Client: The target is an anti-sigma factor antagonist from Streptomyces. What chemical problem does its site pose?

Consultant: It mixes hydrophobic patches and exposed backbone with several arginines and an aspartate. A binder must cover the greasy parts without burying unpartnered polar groups. All structures and outcomes here are computed predictions, not experimental measurements.

Client: The target sequence is: MTPPANPHARTRVNGPCTVVELTGEIDLATAGFVADQLDAVTAAAAVDVLVDLRGVGFFDCSGLRVLCRAQDRAVRGGGRLRVVCDQPSLHRLFRATGLLGRFPPLASLPDGVTDNRTE

The starting minibinder is: MISEEEIQQIRQDIVLDFFRIADRAGPSQEAEYSKVDRRVQKMLDEIEDVEIAEKAAEKRGKSPSRRFRLLLLKLLRRLRDLLDAFRARIR

Folding the sequences together gives this model.
Amino acid sequence: MTPPANPHARTRVNGPCTVVELTGEIDLATAGFVADQLDAVTAAAAVDVLVDLRGVGFFDCSGLRVLCRAQDRAVRGGGRLRVVCDQPSLHRLFRATGLLGRFPPLASLPDGVTDNRTE
Amino acid sequence: MISEEEIQQIRQDIVLDFFRIADRAGPSQEAEYSKVDRRVQKMLDEIEDVEIAEKAAEKRGKSPSRRFRLLLLKLLRRLRDLLDAFRARIR
Repeated sequence: MTPPANPHARTRVNGPCTVVELTGEIDLATAGFVADQLDAVTAAAAVDVLVDLRGVGFFDCSGLRVLCRAQDRAVRGGGRLRVVCDQPSLHRLFRATGLLGRFPPLASLPDGVTDNRTE
Repeated sequence: MISEEEIQQIRQDIVLDFFRIADRAGPSQEAEYSKVDRRVQKMLDEIEDVEIAEKAAEKRGKSPSRRFRLLLLKLLRRLRDLLDAFRARIR
């Protein structure tokens, strides 16, 4: 069972992965929507979360803070959290913050995970 | 001389510390957090610009890393000072 979608986040399950698709501009005013969604999905044990950032137009340190918290929650439960992004601006943000090692970005969803963006 | 790996670790530590400070800020401190957040992002952009310049110099076969490393350390120290001031203001 997945949490209901909100203005900035939608969750779906695809095999062993839980995909959280983010959209819009993620900043101090909107990061709470992302946090709510990720808190719900990381409540399960051994969760394998993929956060798809490819639909995000803007993303800053407020969003990164939420991702770090969610990754810590997933790891404590025996799971993991990875990110999918292809925007140069997001790669720059991860590099500038020193977080590329924690969030090595996947350019696309892994094999076996349906990519709704191909519609 | 401080290595690229050590600089990356210092930067990550500062950013994670900023997140911990931000988590302690209450709703009444959102305006202060927003101002600090914007300054943090601007300073991180400046650090990135220095790193880009360093990599460009390295690709030309130069070894200017000592000068770039000292500049990066200065910028990181200023970022740390910003966070220390923020921490003091929220408690």

Consultant: That minibinder is our first reference. Each round alters the reference, and substitutions carry forward only if they improve on it.

Client: Round one is Q8D/A22D, in the binder's first helix. Q8 grazes target R95 and G98, and A22 rests against target R65. How is binding affected?

Consultant: Very negatively, in the prediction. No reliable bound arrangement emerges, so new contacts are unknown. Burying a carboxylate may be costly even beside arginine.

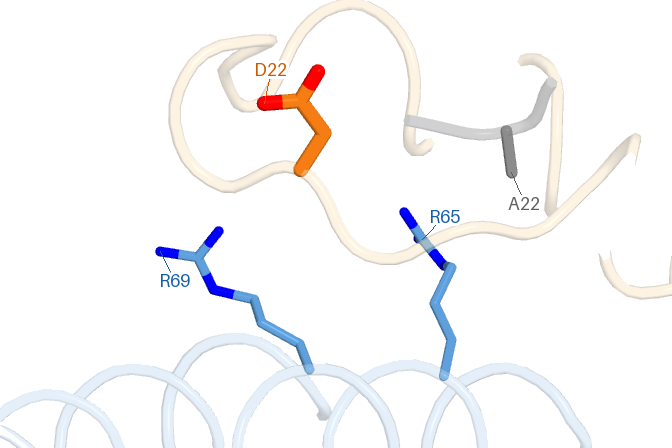
A22D overlaid on the reference pose near target R65 and R69, with the old side chain gray, the new orange and target residues blue. These views use one predicted model apiece and draw its polar contacts as dashes; a bond that most other predictions lack is treated as absent in the text.

Client: In that helix, L16 brushes target C68, L99 and R102, while F19 lies against target C61, L64, R65 and C68. Does L16Q/F19V attach better?

Consultant: No, it is predicted to attach far less well, with no clear placement. Valine probably cannot fill the ring's space, though L16Q may contribute.

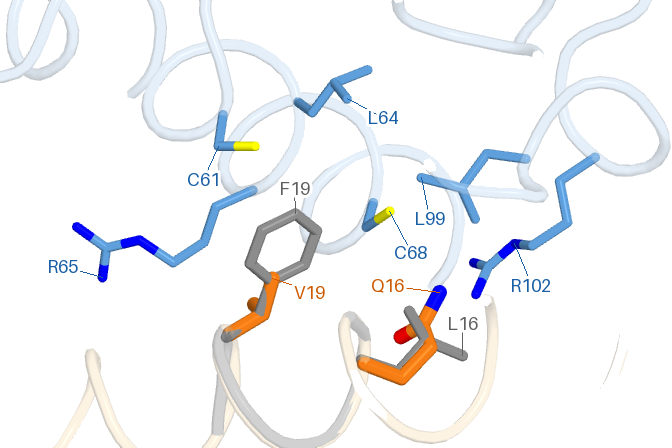
L16Q/F19V overlaid on the reference pose, with target C61, L64, R65, C68 and L99.

Client: Binder R11, in helix one, touches target A96 and T97 and hydrogen-bonds to the R95 and A96 backbone. Binder E48, in helix two, touches target R92 and salt-bridges R95. Is binding lost with R11E/E48K?

Consultant: Yes, predicted binding declines sharply, and the pose is uncertain. Glutamate cannot donate those hydrogen bonds, and lysine probably repels the arginines.

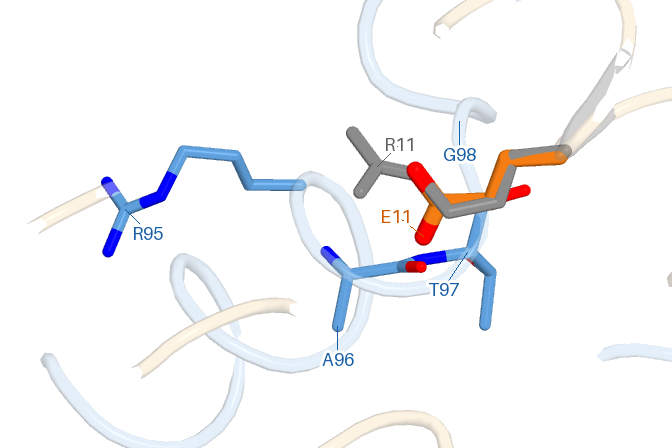
R11E overlaid on the reference pose beside target R95 through G98.

Client: F19D/A22D replaces two binder residues that lean on target R65. True or false: binding changes very little.

Consultant: False; modelled binding deteriorates greatly, without a dependable pose. Attraction to arginine apparently cannot repay the lost nonpolar contact.

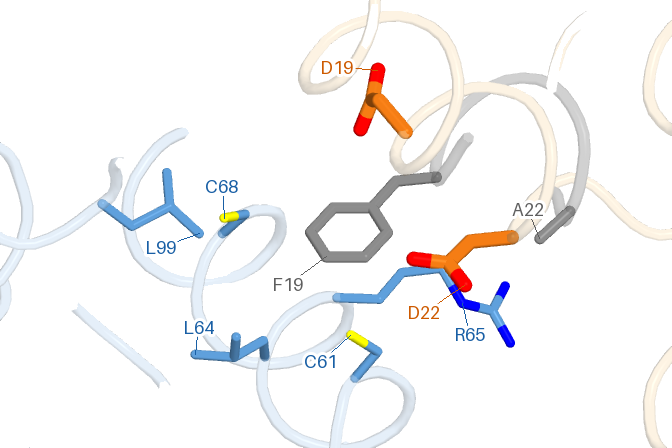
F19D/A22D overlaid on the reference pose, with target C61, L64, R65 and C68.

Client: Binder F18 in helix one and D45 in helix two make no persistent target contact. How does F18Q/D45Q affect binding?

Consultant: Negatively, by prediction, and the placement becomes unclear. The contacts do not explain this.

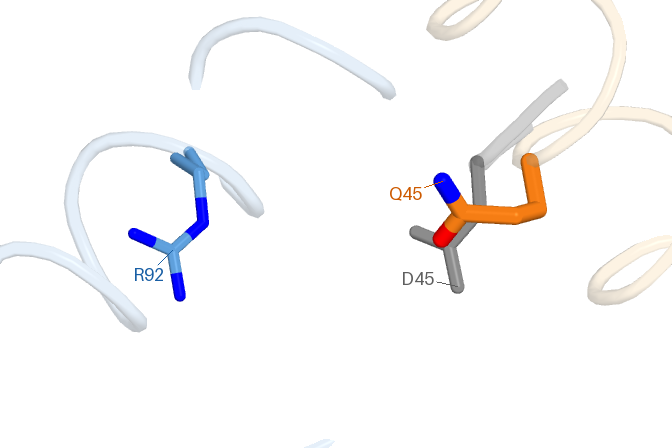
D45Q shown with target R92.

Client: R11Q/F19E changes the binder's arginine at the target backbone and its ring against target L64 and C68. Does it attach better?

Consultant: No, much weaker attachment is expected, with no settled pose. Glutamate probably suits the hydrophobic patch poorly, and glutamine may lack arginine's reach.

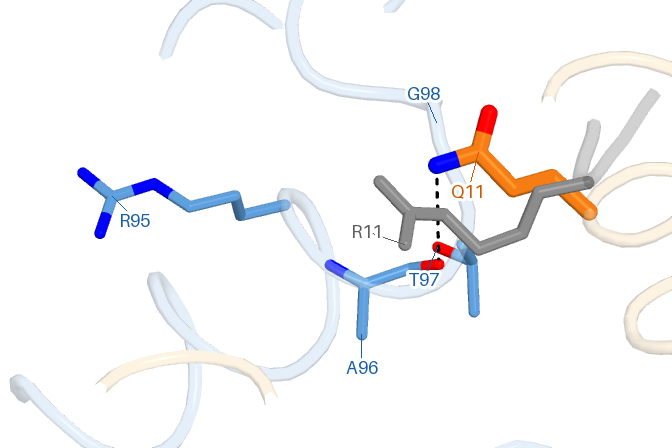
R11Q beside target R95 through G98.

Client: Binder Y33, in helix two, touches target L28 and hydrogen-bonds to target S62, while R11 bonds to the target backbone. Is binding lost with R11I/Y33F?

Consultant: Yes, computed binding falls steeply, leaving the contacts uncertain. Both side chains lose their hydrogen-bonding groups, a plausible cause.

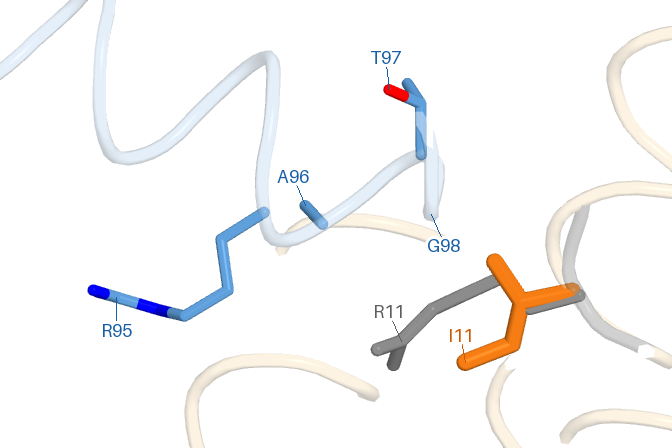
R11I overlaid on the reference pose beside target R95 through G98.

Client: Binder D23, in helix one, salt-bridges target R65, and L44, in helix two, meets target A96. True or false: D23E/L44M changes binding very little.

Consultant: False; predicted binding deteriorates, with no trustworthy pose. Both substitutions keep the chemical class but add length, so fit may matter.

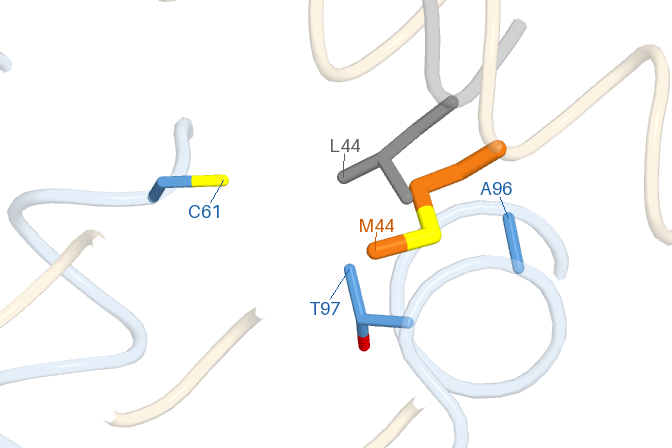
L44M with target C61, A96 and T97.

Client: Binder Q12, in helix one, touches target G98 and L99 and hydrogen-bonds to the G98 backbone. Binder L16 skims the surface nearby. How does Q12Y/L16Q affect binding?

Consultant: It hardly does, in the model. Y12 lies against target G98, L99 and R102, perhaps offsetting the lost hydrogen bond. Q16 keeps the same faint contacts, and F19 leaves target C61. This tolerance points toward F19V as round two's main problem.

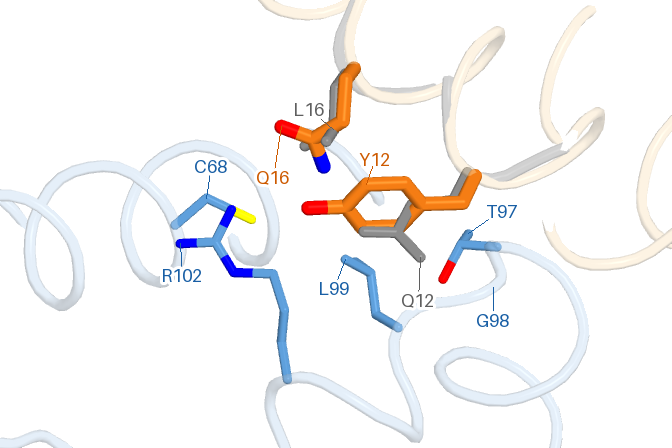
Q12Y/L16Q with target C68, G98, L99 and R102.

Client: Binder F19 and, in helix two, Q41 both touch target C61. Does F19W/Q41N attach better?

Consultant: No, far less well by prediction, and it cannot be placed reliably. Tryptophan may be too bulky, or asparagine too short.

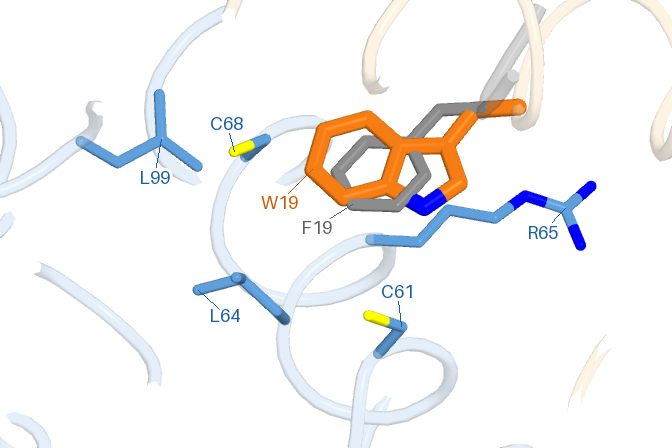
F19W with target C61, L64, R65 and C68.

Client: Y33D/Q41I replaces the binder's tyrosine at target L28 and S62 and its glutamine at target C61. Is binding lost?

Consultant: Yes, expected binding drops heavily, with no clear pose. Losing the ring and adding acid near the target's D60 region could both hurt, and isoleucine's share is unknown.

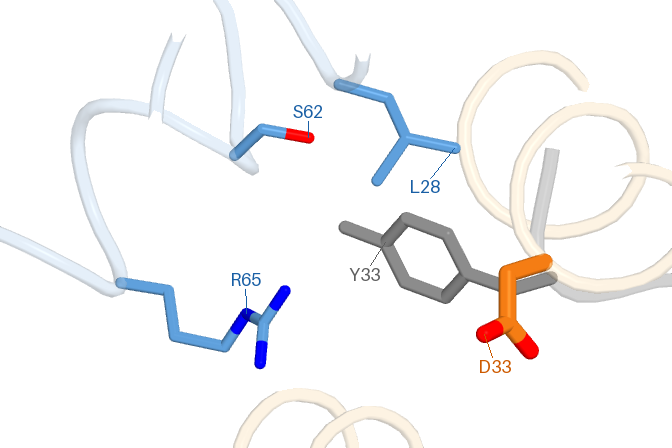
Y33D overlaid on the reference pose, with target L28, S62 and R65.

Client: In binder helix two, D37 sits near target D60, and I52 has no lasting contact. True or false: D37S/I52D changes binding very little.

Consultant: False; predicted binding improves. S37 grazes target C61, D52 salt-bridges target R92, and Q41 gains a hydrogen bond to the target's C61 backbone. Relieved repulsion and added attraction may both help. This becomes the reference.

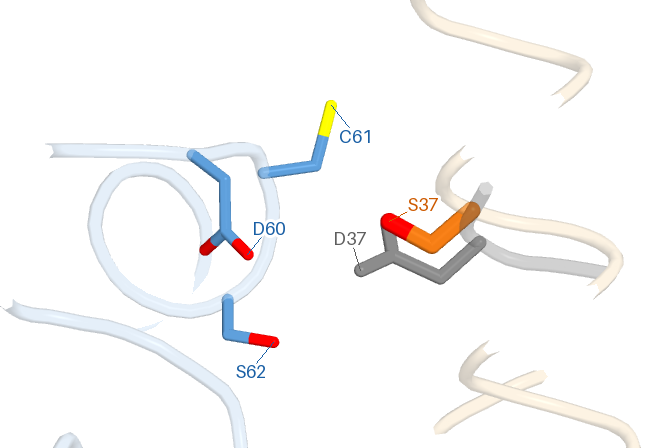
D37S beside target D60, C61 and S62.

Client: Binder Q29, in a loop, has no regular contact, while K55, in helix two, lies near target R95. How does Q29H/K55F affect binding?

Consultant: Positively, in the prediction, so both carry forward. Neither new residue contacts the target consistently, and R11 loses its hydrogen bond to target A96. Removing a positive charge near arginine may explain the gain.

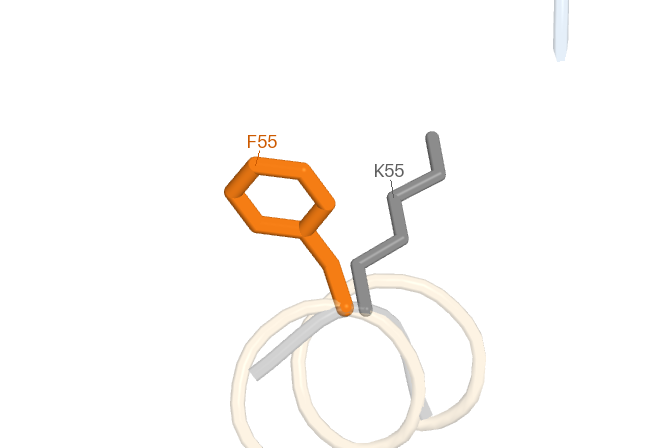
K55F, with the previous binder overlaid on the new pose.

Client: Binder Q8 lightly touches target R95 and G98, and S34, in helix two, grazes target L28. Does Q8F/S34N attach better?

Consultant: Yes, it is modelled to attach better and becomes the reference. F8 covers target G98, and binder N34, S37 and R38 close around target L28, though Q12 leaves target L99. Glycine's exposed backbone plausibly suits a flat ring, but either substitution could be responsible.

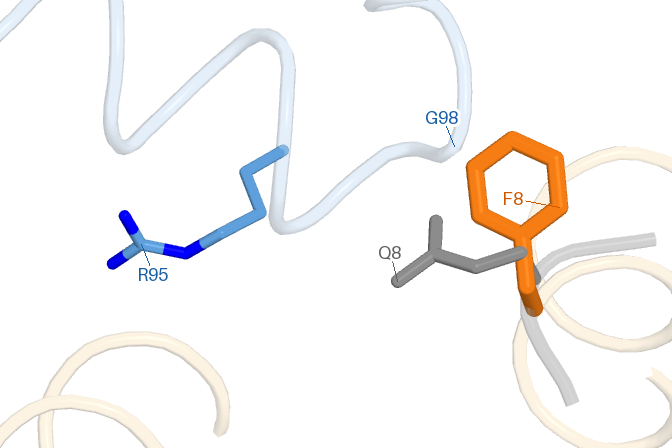
Q8F beside target R95 and G98.

Client: Binder D23 pairs with target R65, and E51, in helix two, touches and salt-bridges target R95. Is binding lost with D23E/E51G?

Consultant: Yes, predicted binding declines greatly. E23 bridges target R65 and R69, and Q12 regains target L99, but G51 holds no contact. Binder S37 and R38 leave target L28, and R11 leaves target G98. Glycine removes a salt bridge and may loosen the helix, though D23E also features in round eight's decline.

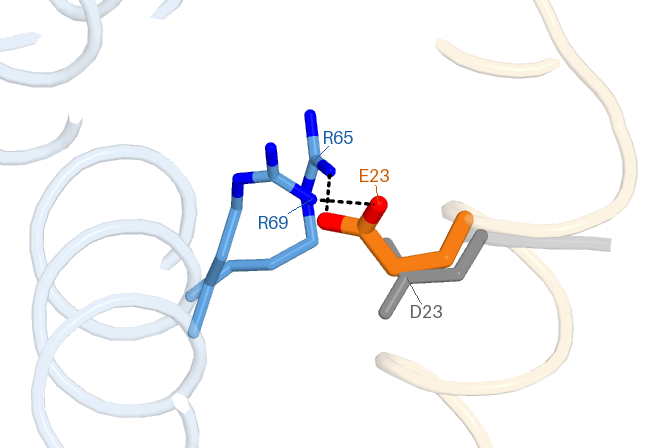
D23E with target R65 and R69.

Client: Binder F18 now brushes target C61, and F19 rests on target L64, R65 and C68. True or false: F18L/F19W changes binding very little.

Consultant: False; computed binding deteriorates badly, and the binder shifts. Both new residues touch target C61, and W19 hydrogen-bonds with target C61 and R65 but leaves C68. Binder E30 reaches target L28 and N34 reaches target D27, while R11 loses its bond to target R95 and contact with T97 and G98. The larger ring may lever that arginine away.

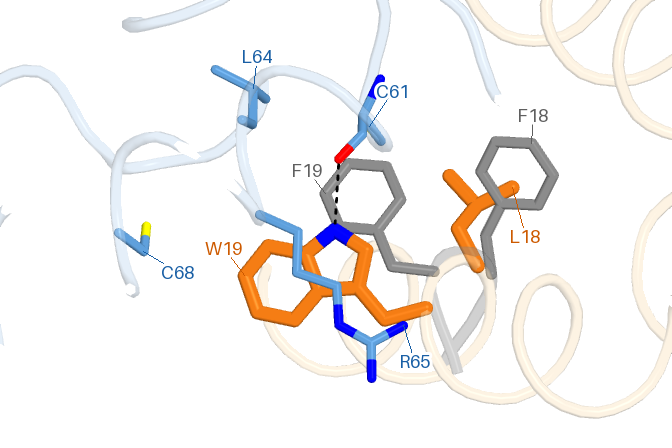
F18L/F19W with target C61, L64, R65 and C68, the previous binder overlaid on the new pose.

Client: Binder Q12 bonds to the target's G98 backbone. Binder Y33 now touches target L28 and R65, hydrogen-bonding to the latter. Does Q12S/Y33F attach better?

Consultant: No, predicted attachment is far weaker. S12 still touches target G98 and F33 target R65, but both hydrogen bonds vanish. F33 also leaves target L28, and Q41 leaves target C61. The polar tips probably help seat the binder.

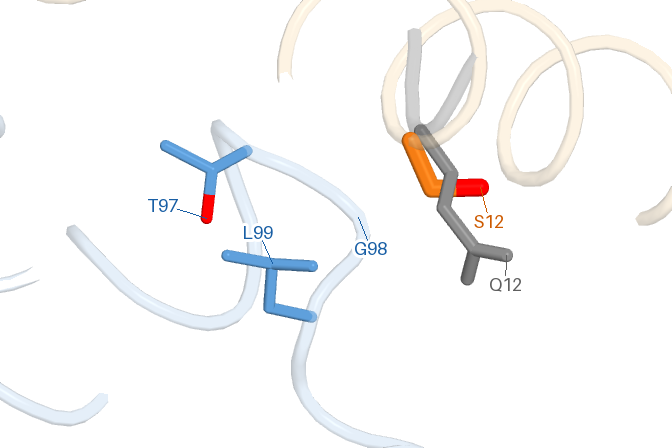
Q12S beside target T97, G98 and L99.

Client: Binder L16 now rests against target L99, with Y33 at target L28 and R65. How does L16I/Y33H affect binding?

Consultant: Very negatively, in the model, with no reliable placement. Histidine may lack tyrosine's reach, and isoleucine's branching may fit the helix poorly.

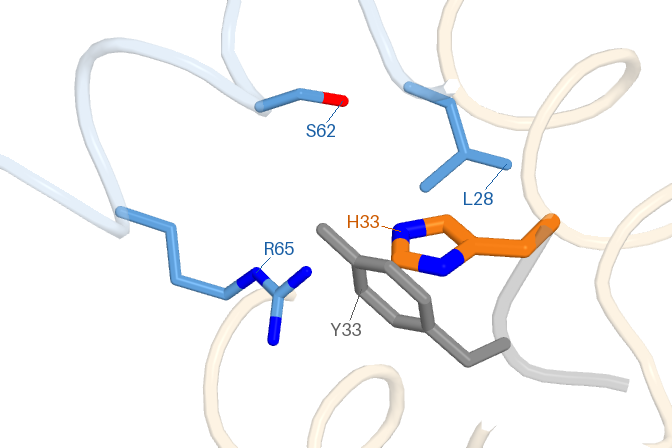
Y33H with target L28, S62 and R65.

Client: Which design comes out best overall?

Consultant: The one carrying Q8F/Q29H/S34N/D37S/I52D/K55F, predicted to bind far better than the start: MISEEEIFQIRQDIVLDFFRIADRAGPSHEAEYNKVSRRVQKMLDEIEDVEDAEFAAEKRGKSPSRRFRLLLLKLLRRLRDLLDAFRARIR

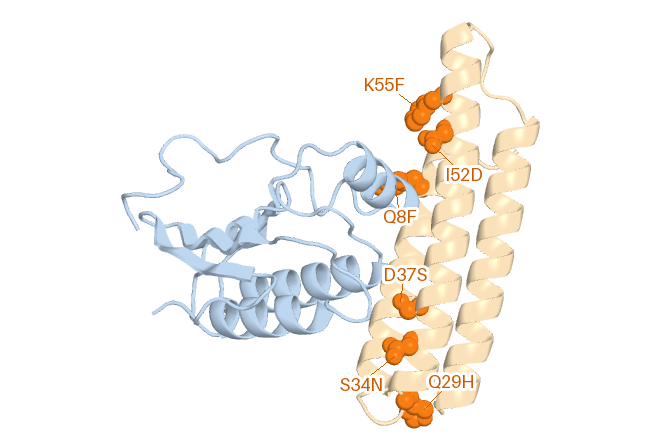
The final complex, with the target pale blue, the binder pale orange and side chains changed from the start as orange spheres.

Client: What does this target want from a binder?

Consultant: The substitutions come in pairs, so individual preferences are inferences. On binder helix one, the predictions favor phenylalanine at 19 against target L64, R65 and C68, and long hydrogen-bond donors, R11 and Q12, for the target backbone at R95 and G98. Tyrosine at 12 appears tolerable. Nonpolar binder F8, V15 and L16 cover target T97 through L99, while small A22 and acidic D23 meet target R65.

On helix two, they favor tyrosine at 33, its ring against target L28 and its hydroxyl available for bonding. Neutral polar N34, S37 and Q41 suit target L28 and C61, L44 and I47 cover target T97 and A96, and acidic E48, E51 and D52 face target R92 and R95.

They argue against like charges near target D60 or R95, smaller, larger or charged replacements for binder F19, aspartate at 22, glycine at 51, and stripping hydrogen-bonding groups from binder R11 or Y33. New contacts do not ensure better predicted binding when established ones are lost.